The target was a bacterial toxin of the PemK/MazF family, part of a type II toxin-antitoxin system. Its binding site consisted mostly of loops, with many charged residues and a tryptophan.

Target sequence: MNGRPSRSFNQWDILMFPFSKEKRHPAVIISNDEACQNPDVEEVNALLCTSAKVNRPAKATEEILDEADGLDWKTMVRCDKIHLLSKAQFQERKGTVTDERRHFIARKIVEALRLPIHRV

Starting antibody Fv: VH: QVQLQQSGPRLVRPSQTLSLTCAISGDSVSKEFVVWSWIRQSPSRGLEWLGRTAYRDSWSNEYAVSVKSRITVNPDTSRNQFTLQLNSVTPEDTALYYCARTRGDYGPDPFEYWGQGTLVTVSS VL: QSALTQPASVSGSPGQSITISCTGTSSDKNFLYKMTWYQQHPDKAPKVLLYYVEYRPSGVSSRFSGSKSGNTASLTISGLQAEDQADYHCSSRAGGNTWVFGGGTKLTVL

Structure prediction before any mutation:
Amino acid sequence: MNGRPSRSFNQWDILMFPFSKEKRHPAVIISNDEACQNPDVEEVNALLCTSAKVNRPAKATEEILDEADGLDWKTMVRCDKIHLLSKAQFQERKGTVTDERRHFIARKIVEALRLPIHRV
Amino acid sequence: QVQLQQSGPRLVRPSQTLSLTCAISGDSVSKEFVVWSWIRQSPSRGLEWLGRTAYRDSWSNEYAVSVKSRITVNPDTSRNQFTLQLNSVTPEDTALYYCARTRGDYGPDPFEYWGQGTLVTVSS
Amino acid sequence: QSALTQPASVSGSPGQSITISCTGTSSDKNFLYKMTWYQQHPDKAPKVLLYYVEYRPSGVSSRFSGSKSGNTASLTISGLQAEDQADYHCSSRAGGNTWVFGGGTKLTVL
Repeated sequence: MNGRPSRSFNQWDILMFPFSKEKRHPAVIISNDEACQNPDVEEVNALLCTSAKVNRPAKATEEILDEADGLDWKTMVRCDKIHLLSKAQFQERKGTVTDERRHFIARKIVEALRLPIHRV
Repeated sequence: QVQLQQSGPRLVRPSQTLSLTCAISGDSVSKEFVVWSWIRQSPSRGLEWLGRTAYRDSWSNEYAVSVKSRITVNPDTSRNQFTLQLNSVTPEDTALYYCARTRGDYGPDPFEYWGQGTLVTVSS
Repeated sequence: QSALTQPASVSGSPGQSITISCTGTSSDKNFLYKMTWYQQHPDKAPKVLLYYVEYRPSGVSSRFSGSKSGNTASLTISGLQAEDQADYHCSSRAGGNTWVFGGGTKLTVL
């Protein structure tokens, strides 16, 4: 762990991730809590958020996040952009996705990837 | 390097309008993803956030409930500054007034840049 | 709605560790995650020590650390030094686009 304090994060947490030297983006953790908490698991799956405040309608594959999720600025999480990211690179925890939006994001992931699931 | 320089009168009579200016150097008042705020400090109330202006595509403002009916925060892009107007002041508005800017990242950023402070006394 | 409560004063001796508490109430479940600590010396503007509970800006000593538990955020100063004598303020976002500050804590180094 490259100098970061030992701390866990959970599914649906929003953390900053340094995708380049010049830009950091919020990322929504979608790996389950067991993977997040296990020190032997070095990577987690996350969705990327846009780097800029959005002033356009959300696309079908996007969900709006805002201050209810802990962000100052309206942004969009891209539900079709799943990335495997190193736990050690995550930076500030900005907040956590609301319960309502977790359901919307989950549905949009399923739809964007065309996953064949059975309703229960 | 971002610097905030305050100016304005230090004595204001009750019922008048308190007006302060925060001049900005090293960056633009229209920089996106930053919040420009006024914060005051008194011995009885400590630090109080009063209100803010921010730019992204258009200007937006938010104000503390306690002063919402009396406060205006205005950006001035031509002079690269922002101002505070607080109407109908009373002695309870006597405080050290700061302007401040957030760091500029996503989410709730700390106020990283502060002006030097202006002590305003509201008295007859 | 949202409020932050700090002790009015704390004291410690050089070399000791001290903790300043900031207890909050809010309907916003992200409230305590947005906790920020400021240090303020006399006649100076506040300076960020910690934000988002535990993160230090560059240039802030690792002697300053932060945590939260339940409704309480804590600032811990280890290896207390004379220059740590100052006022300490906690702050967070109230629901919406607003900020709230605690009443402040005066730290005396004896």

Initially, the heavy chain covered target Trp73 and a patch around Met16 and Pro26, while the light chain lay along Gln91 to Lys94 and reached Glu67. Numbering runs sequentially along each chain, following no antibody scheme. Nothing was measured at the bench: all structures and binding effects were computed.

## Mutant 1

Heavy-chain G107R was paired with light-chain Y55L. The glycine had grazed target Leu71 to Trp73 and Lys94; the tyrosine had rested on Gln91 and Glu92, hydrogen-bonding to the Gln91 backbone. Predicted binding was sharply reduced. No reliable pose emerged, so crowding by arginine and loss of the tyrosine's contacts remained only possible causes.

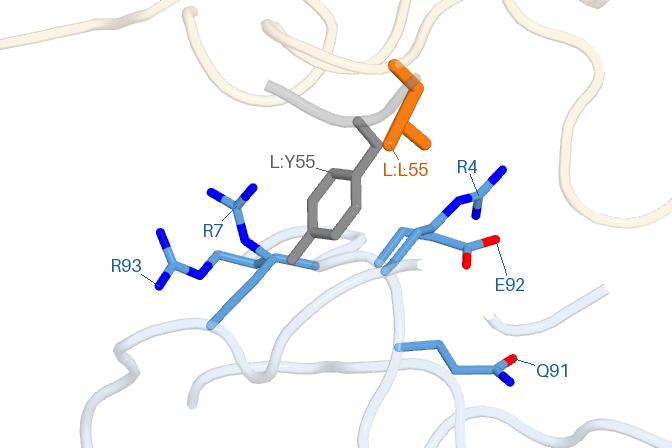
Light-chain Y55L is shown near Gln91 and Glu92, with the old side chain gray, the new one orange and target residues blue. Dashes in these pictures mark polar contacts in a single prediction; some don't hold up in repeat predictions, and the text doesn't count them.

## Mutant 2

Heavy-chain P108G and light-chain Y33F replaced residues lying against target Asp72 and Arg93, respectively. Predicted binding was essentially unchanged. The glycine backbone hydrogen-bonded to Asp72, perhaps offsetting the lost packing, and phenylalanine kept the Arg93 contact.

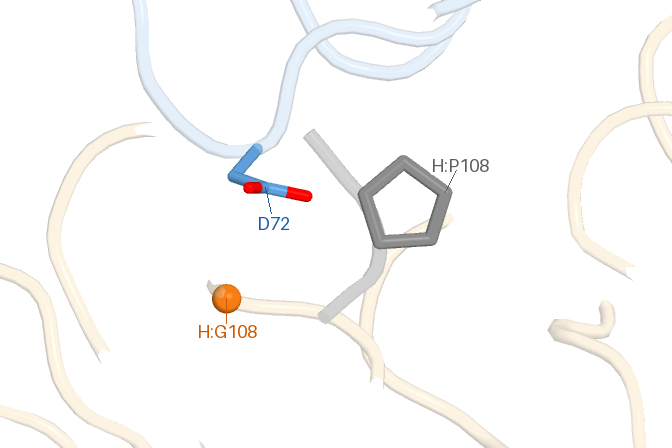
Heavy-chain P108G is shown beside target Asp72, with the old binder laid onto the new pose.

## Mutant 3

Heavy-chain A54K and R56K accompanied light-chain N97T. The alanine had contacted target Trp73, the arginine had brushed Trp73 and Lys74, and the asparagine had met Glu67. The set was computed to be about neutral. Both lysines lay against Trp73, and heavy-chain Lys54 bonded to Glu67 and the Asp72 backbone. Light-chain contacts with Glu67 and Gly70 disappeared, possibly cancelling those gains.

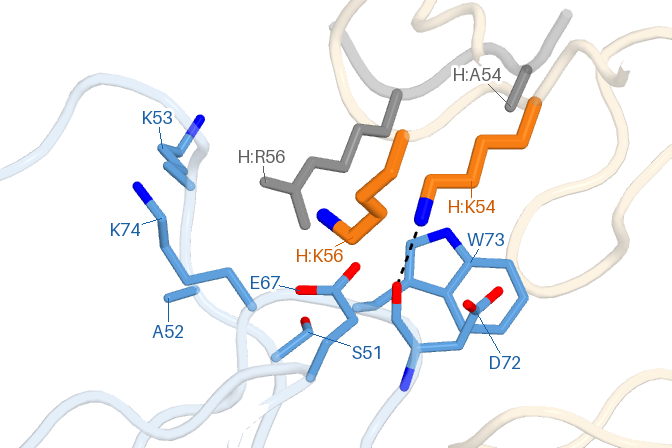
Heavy-chain R56K and A54K appear with target Glu67, Asp72 and Trp73.

## Mutant 4

Heavy-chain R103N replaced a residue without lasting target contact, while G107H replaced the same loop's glycine near target Asp72 and Trp73. The pair was predicted to weaken binding. Asparagine made no stable contact, while histidine hydrogen-bonded to target Glu92. That bond may not have repaid the loss of glycine's compactness or backbone freedom.

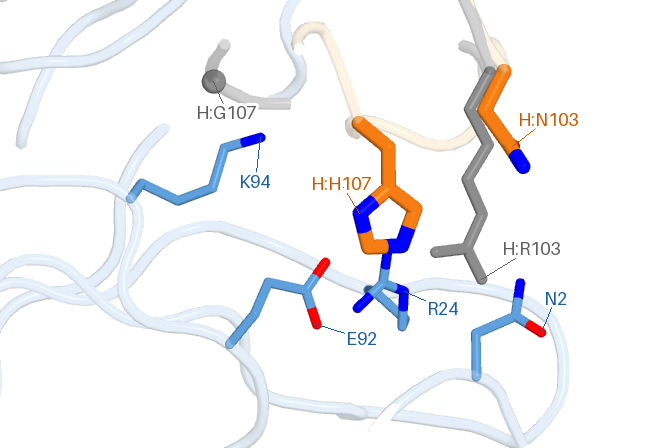
Heavy-chain G107H and R103N appear with target Arg24, Glu92 and Lys94, the old binder overlaid on the new pose.

## Mutant 5

Light-chain E54K and Y55R replaced the glutamate skimming target Arg7 and the tyrosine on Gln91 and Glu92. These substitutions were expected to hurt. The pose was uncertain, but added positive charge near Arg7 and removal of the ring were both plausible costs.

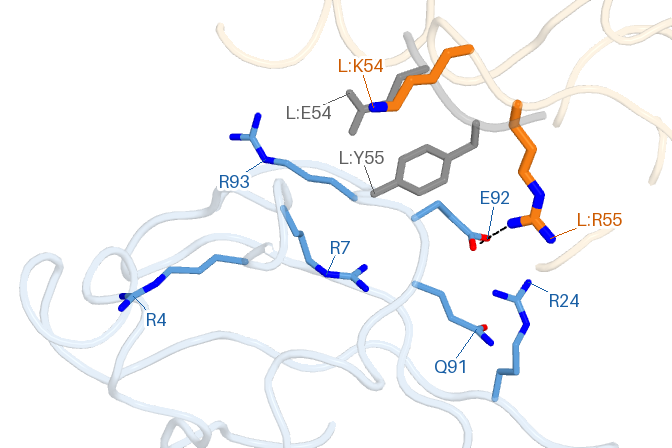
Light-chain Y55R and E54K are shown with target Arg7, Gln91 and Glu92.

## Mutant 6

Heavy-chain A54I enlarged a side chain touching target Trp73. It made little difference to predicted binding. Isoleucine kept that contact, and the tryptophan gained heavy-chain Pro108 as a neighbor while losing Val35, suggesting that packing was merely redistributed.

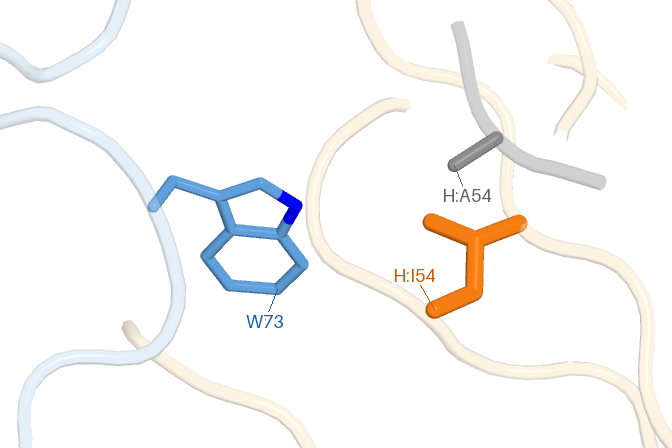
Heavy-chain A54I is shown beside target Trp73.

## Mutant 7

Light-chain Y33F, now alone, removed the hydroxyl from the ring against target Arg93. Predicted binding held roughly steady, and the starting design remained the incumbent. Phenylalanine touched target Arg93 and Gly95, so the hydroxyl appeared dispensable.

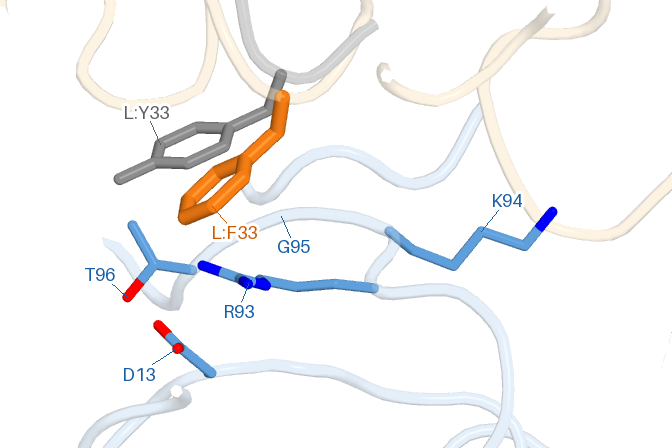
Light-chain Y33F appears with target Arg93 and Gly95.

## Mutant 8

Heavy-chain R56E and Y106R came with light-chain E54D. The tyrosine had covered target Met16, Pro26 and Ser51, its backbone bonding to Lys94; the other two residues had made only glancing contacts. The combination was computed to be highly unfavorable. No dependable pose was found, though placing a charge on that largely nonpolar patch could have been costly.

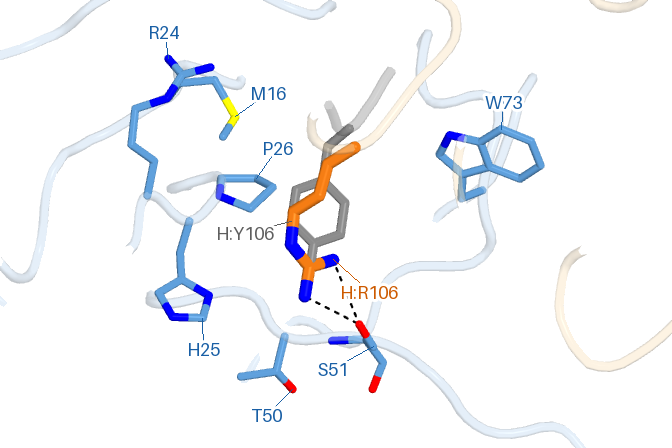
Heavy-chain Y106R is shown with target Met16, Pro26 and Ser51.

## Mutant 9

The light chain received Y33N, E54D and G96R. The tyrosine had leaned on target Arg93, whereas the glutamate and glycine had scarcely reached Arg7 and Glu67. Predicted binding improved, and this mutant became the incumbent. Aspartate formed a salt bridge with Arg7, and arginine another with Glu67. These complementary charges may have outweighed losses that included most of the Arg93 packing, although no substitution was isolated.

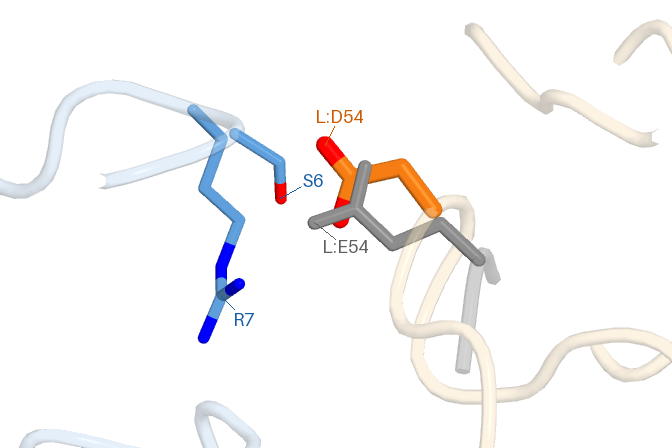
Light-chain E54D appears beside target Ser6 and Arg7.

## Mutant 10

Light-chain N97G removed a side chain that no longer held steady contact with the target. It was expected to hurt relative to the new incumbent. The glycine backbone bonded to target Glu67 and other contacts appeared, while heavy-chain Pro108 lost its packing on target Asp72. The contacts did not readily explain the result.

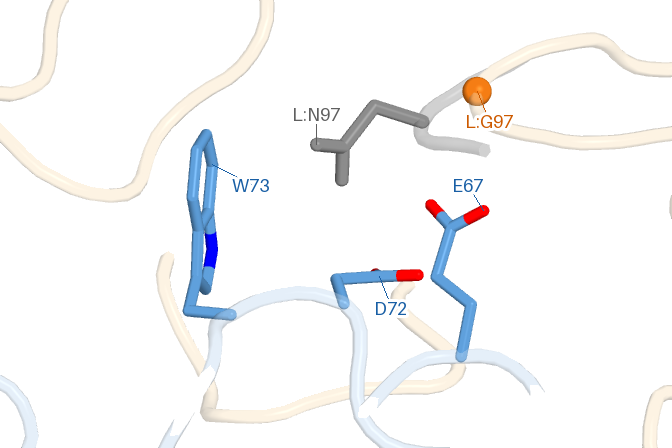
Light-chain N97G is shown with target Glu67, Asp72 and Trp73.

## Mutant 11

Heavy-chain Y106Q and light-chain Y52F replaced two tyrosines. The first had covered target Met16, Pro26 and Ser51 and hydrogen-bonded to His25; the second had lain across Glu92 and Lys94. The pair was predicted to strengthen binding and was carried forward.

The pose shifted. Glutamine retained Met16 and Pro26 and bonded through its backbone to Lys94, while phenylalanine preserved the ring's packing. Light-chain Asn33 gained hydrogen bonds to the target backbone at Arg93 and Lys94, so the benefit may have come from reseating the interface.

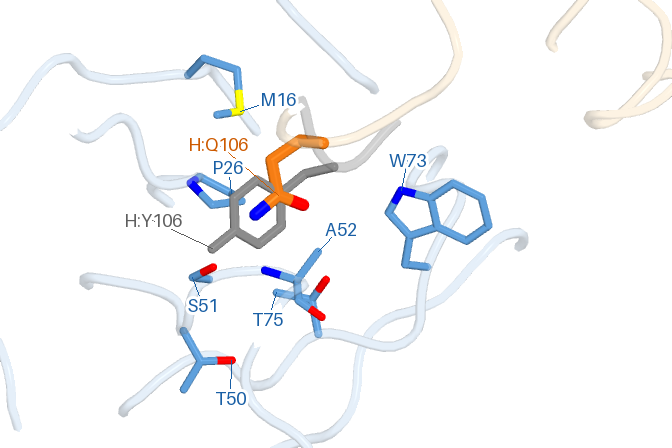
Heavy-chain Y106Q appears with target Met16, Pro26 and Ser51.

## Mutant 12

Light-chain F52I and R96L replaced the ring on target Glu92 and Lys94 and an arginine that had no stable contact in this incumbent. Predicted binding fell steeply. Without a trustworthy pose the cause was unclear, but branched isoleucine may have fitted poorly where a flat ring had lain.

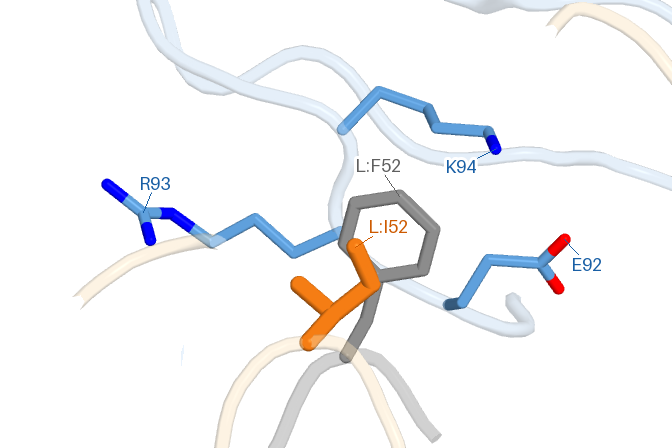
Light-chain F52I is shown with target Glu92, Arg93 and Lys94.

## Mutant 13

Heavy-chain K31R and G107S joined the light-chain reversion F52Y. The lysine had lacked steady contact, the glycine had grazed target Asp72, Trp73 and Lys94, and the phenylalanine had covered Glu92 and Lys94. Together they were predicted to weaken binding greatly. Serine hydrogen-bonded to target Arg24 and Glu92, and tyrosine to Lys94, but the pose moved and heavy-chain Gln106 left target Met16. Losing the glycine was again a plausible, unproven cause.

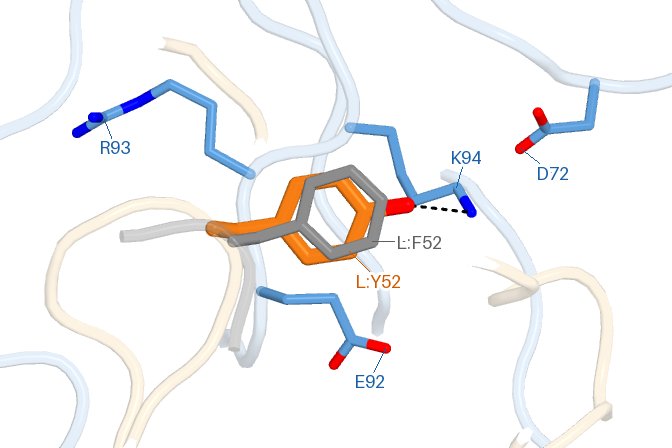
Light-chain F52Y appears with target Glu92 and Lys94.

## Mutant 14

Heavy-chain G104F added a ring where glycine had made no persistent target contact. This was computed to be strongly unfavorable. Phenylalanine reached target Trp73, but in the shifted pose heavy-chain Phe33 and Pro108 lost their packing on Trp73 and Asp72, respectively. The new ring apparently displaced established contacts.

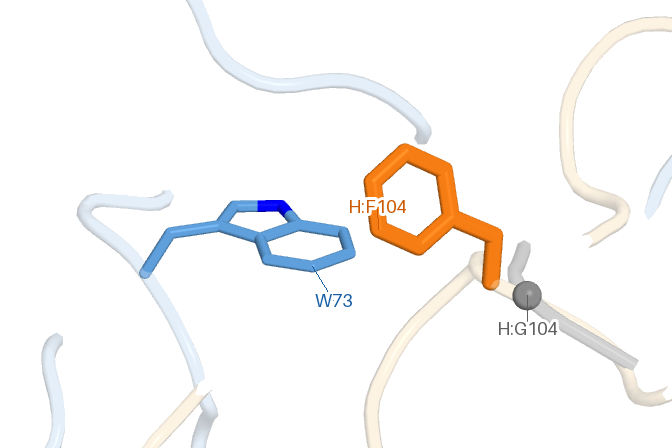
Heavy-chain G104F is shown beside target Trp73.

## Mutant 15

Heavy-chain P108Q replaced the proline resting on target Asp72. The substitution was expected to help, and the mutant became the incumbent. Glutamine packed against Asp72 and Trp73 and hydrogen-bonded to Asp72 through both backbone and side chain. Proline lacks a backbone NH, but glycine had also made a backbone bond in the neutral mutant 2. Glutamine's side chain therefore probably mattered, although the backgrounds differed.

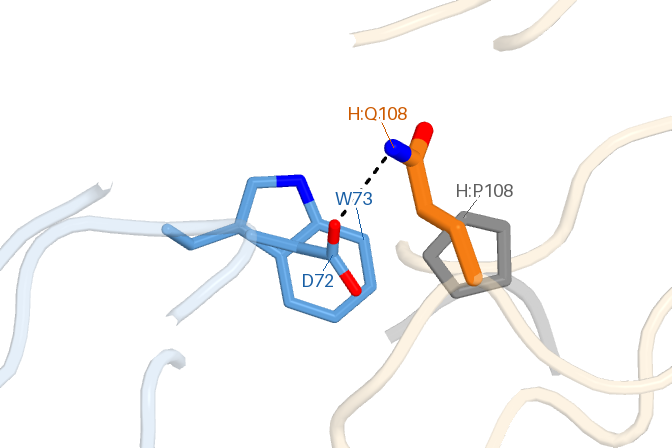
Heavy-chain P108Q appears with target Asp72 and Trp73.

## Mutant 16

Heavy-chain Q108N shortened that glutamine on target Asp72 and Trp73, while light-chain Y55Q removed the ring on Gln91 and Glu92. Predicted binding was greatly reduced. Asparagine kept the packing and backbone bond, but its side chain bonded to Trp73 instead of Asp72. Light-chain Gln55 turned to target Arg7, and light-chain Asn33 lost both bonds to the target backbone. Either substitution could have been responsible.

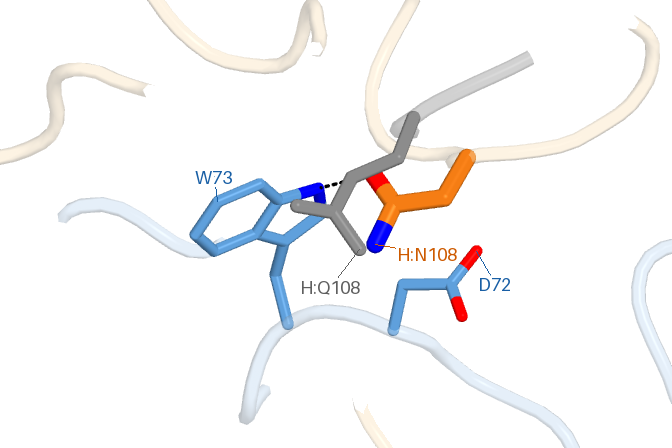
Heavy-chain Q108N is shown with target Asp72 and Trp73.

## What the predictions favored

Mutant 15 was the best design, with predicted binding far better than at the start and a confidently modelled interface. It carried heavy-chain Y106Q and P108Q and light-chain Y33N, Y52F, E54D and G96R.

Final sequence: VH: QVQLQQSGPRLVRPSQTLSLTCAISGDSVSKEFVVWSWIRQSPSRGLEWLGRTAYRDSWSNEYAVSVKSRITVNPDTSRNQFTLQLNSVTPEDTALYYCARTRGDQGQDPFEYWGQGTLVTVSS VL: QSALTQPASVSGSPGQSITISCTGTSSDKNFLNKMTWYQQHPDKAPKVLLYFVDYRPSGVSSRFSGSKSGNTASLTISGLQAEDQADYHCSSRAGRNTWVFGGGTKLTVL

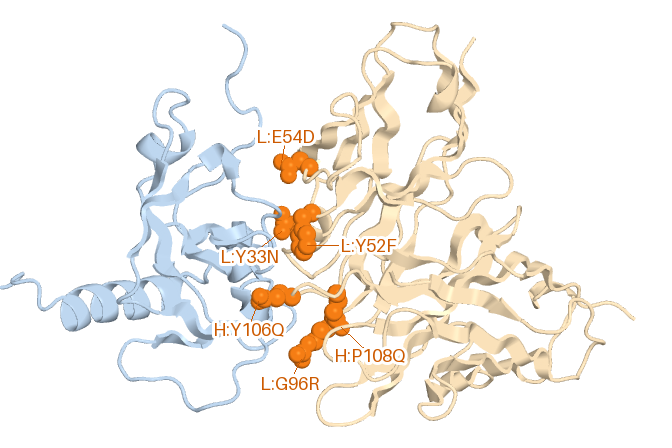
The final complex is shown with the target pale blue, the binder pale orange and the changed side chains as orange spheres.

In the heavy chain, the predictions favored glutamine at 108, hydrogen-bonding to target Asp72 and packing against Trp73, which heavy-chain Phe33 and Arg56 also touched. Uncharged glutamine at 106 suited the target's Met16 patch. In the light chain, they favored aromatic rings at 52 and 55 along target Gln91 to Lys94, with asparagine at 33 bonding to that stretch's backbone.

Complementary charges completed the interface: heavy-chain Asp105 met target Arg24, and light-chain Asp54, Arg93 and Arg96 met target Arg7, Asp72 and Glu67, respectively.

The predictions argued against a bulky ring at heavy-chain 104 and glycine at light-chain 97. Mutants that replaced heavy-chain Gly107 or removed the ring at light-chain 52 or 55 also fared worse, though always with other substitutions present. New contacts alone were a poor guide, especially when they came at the expense of existing ones.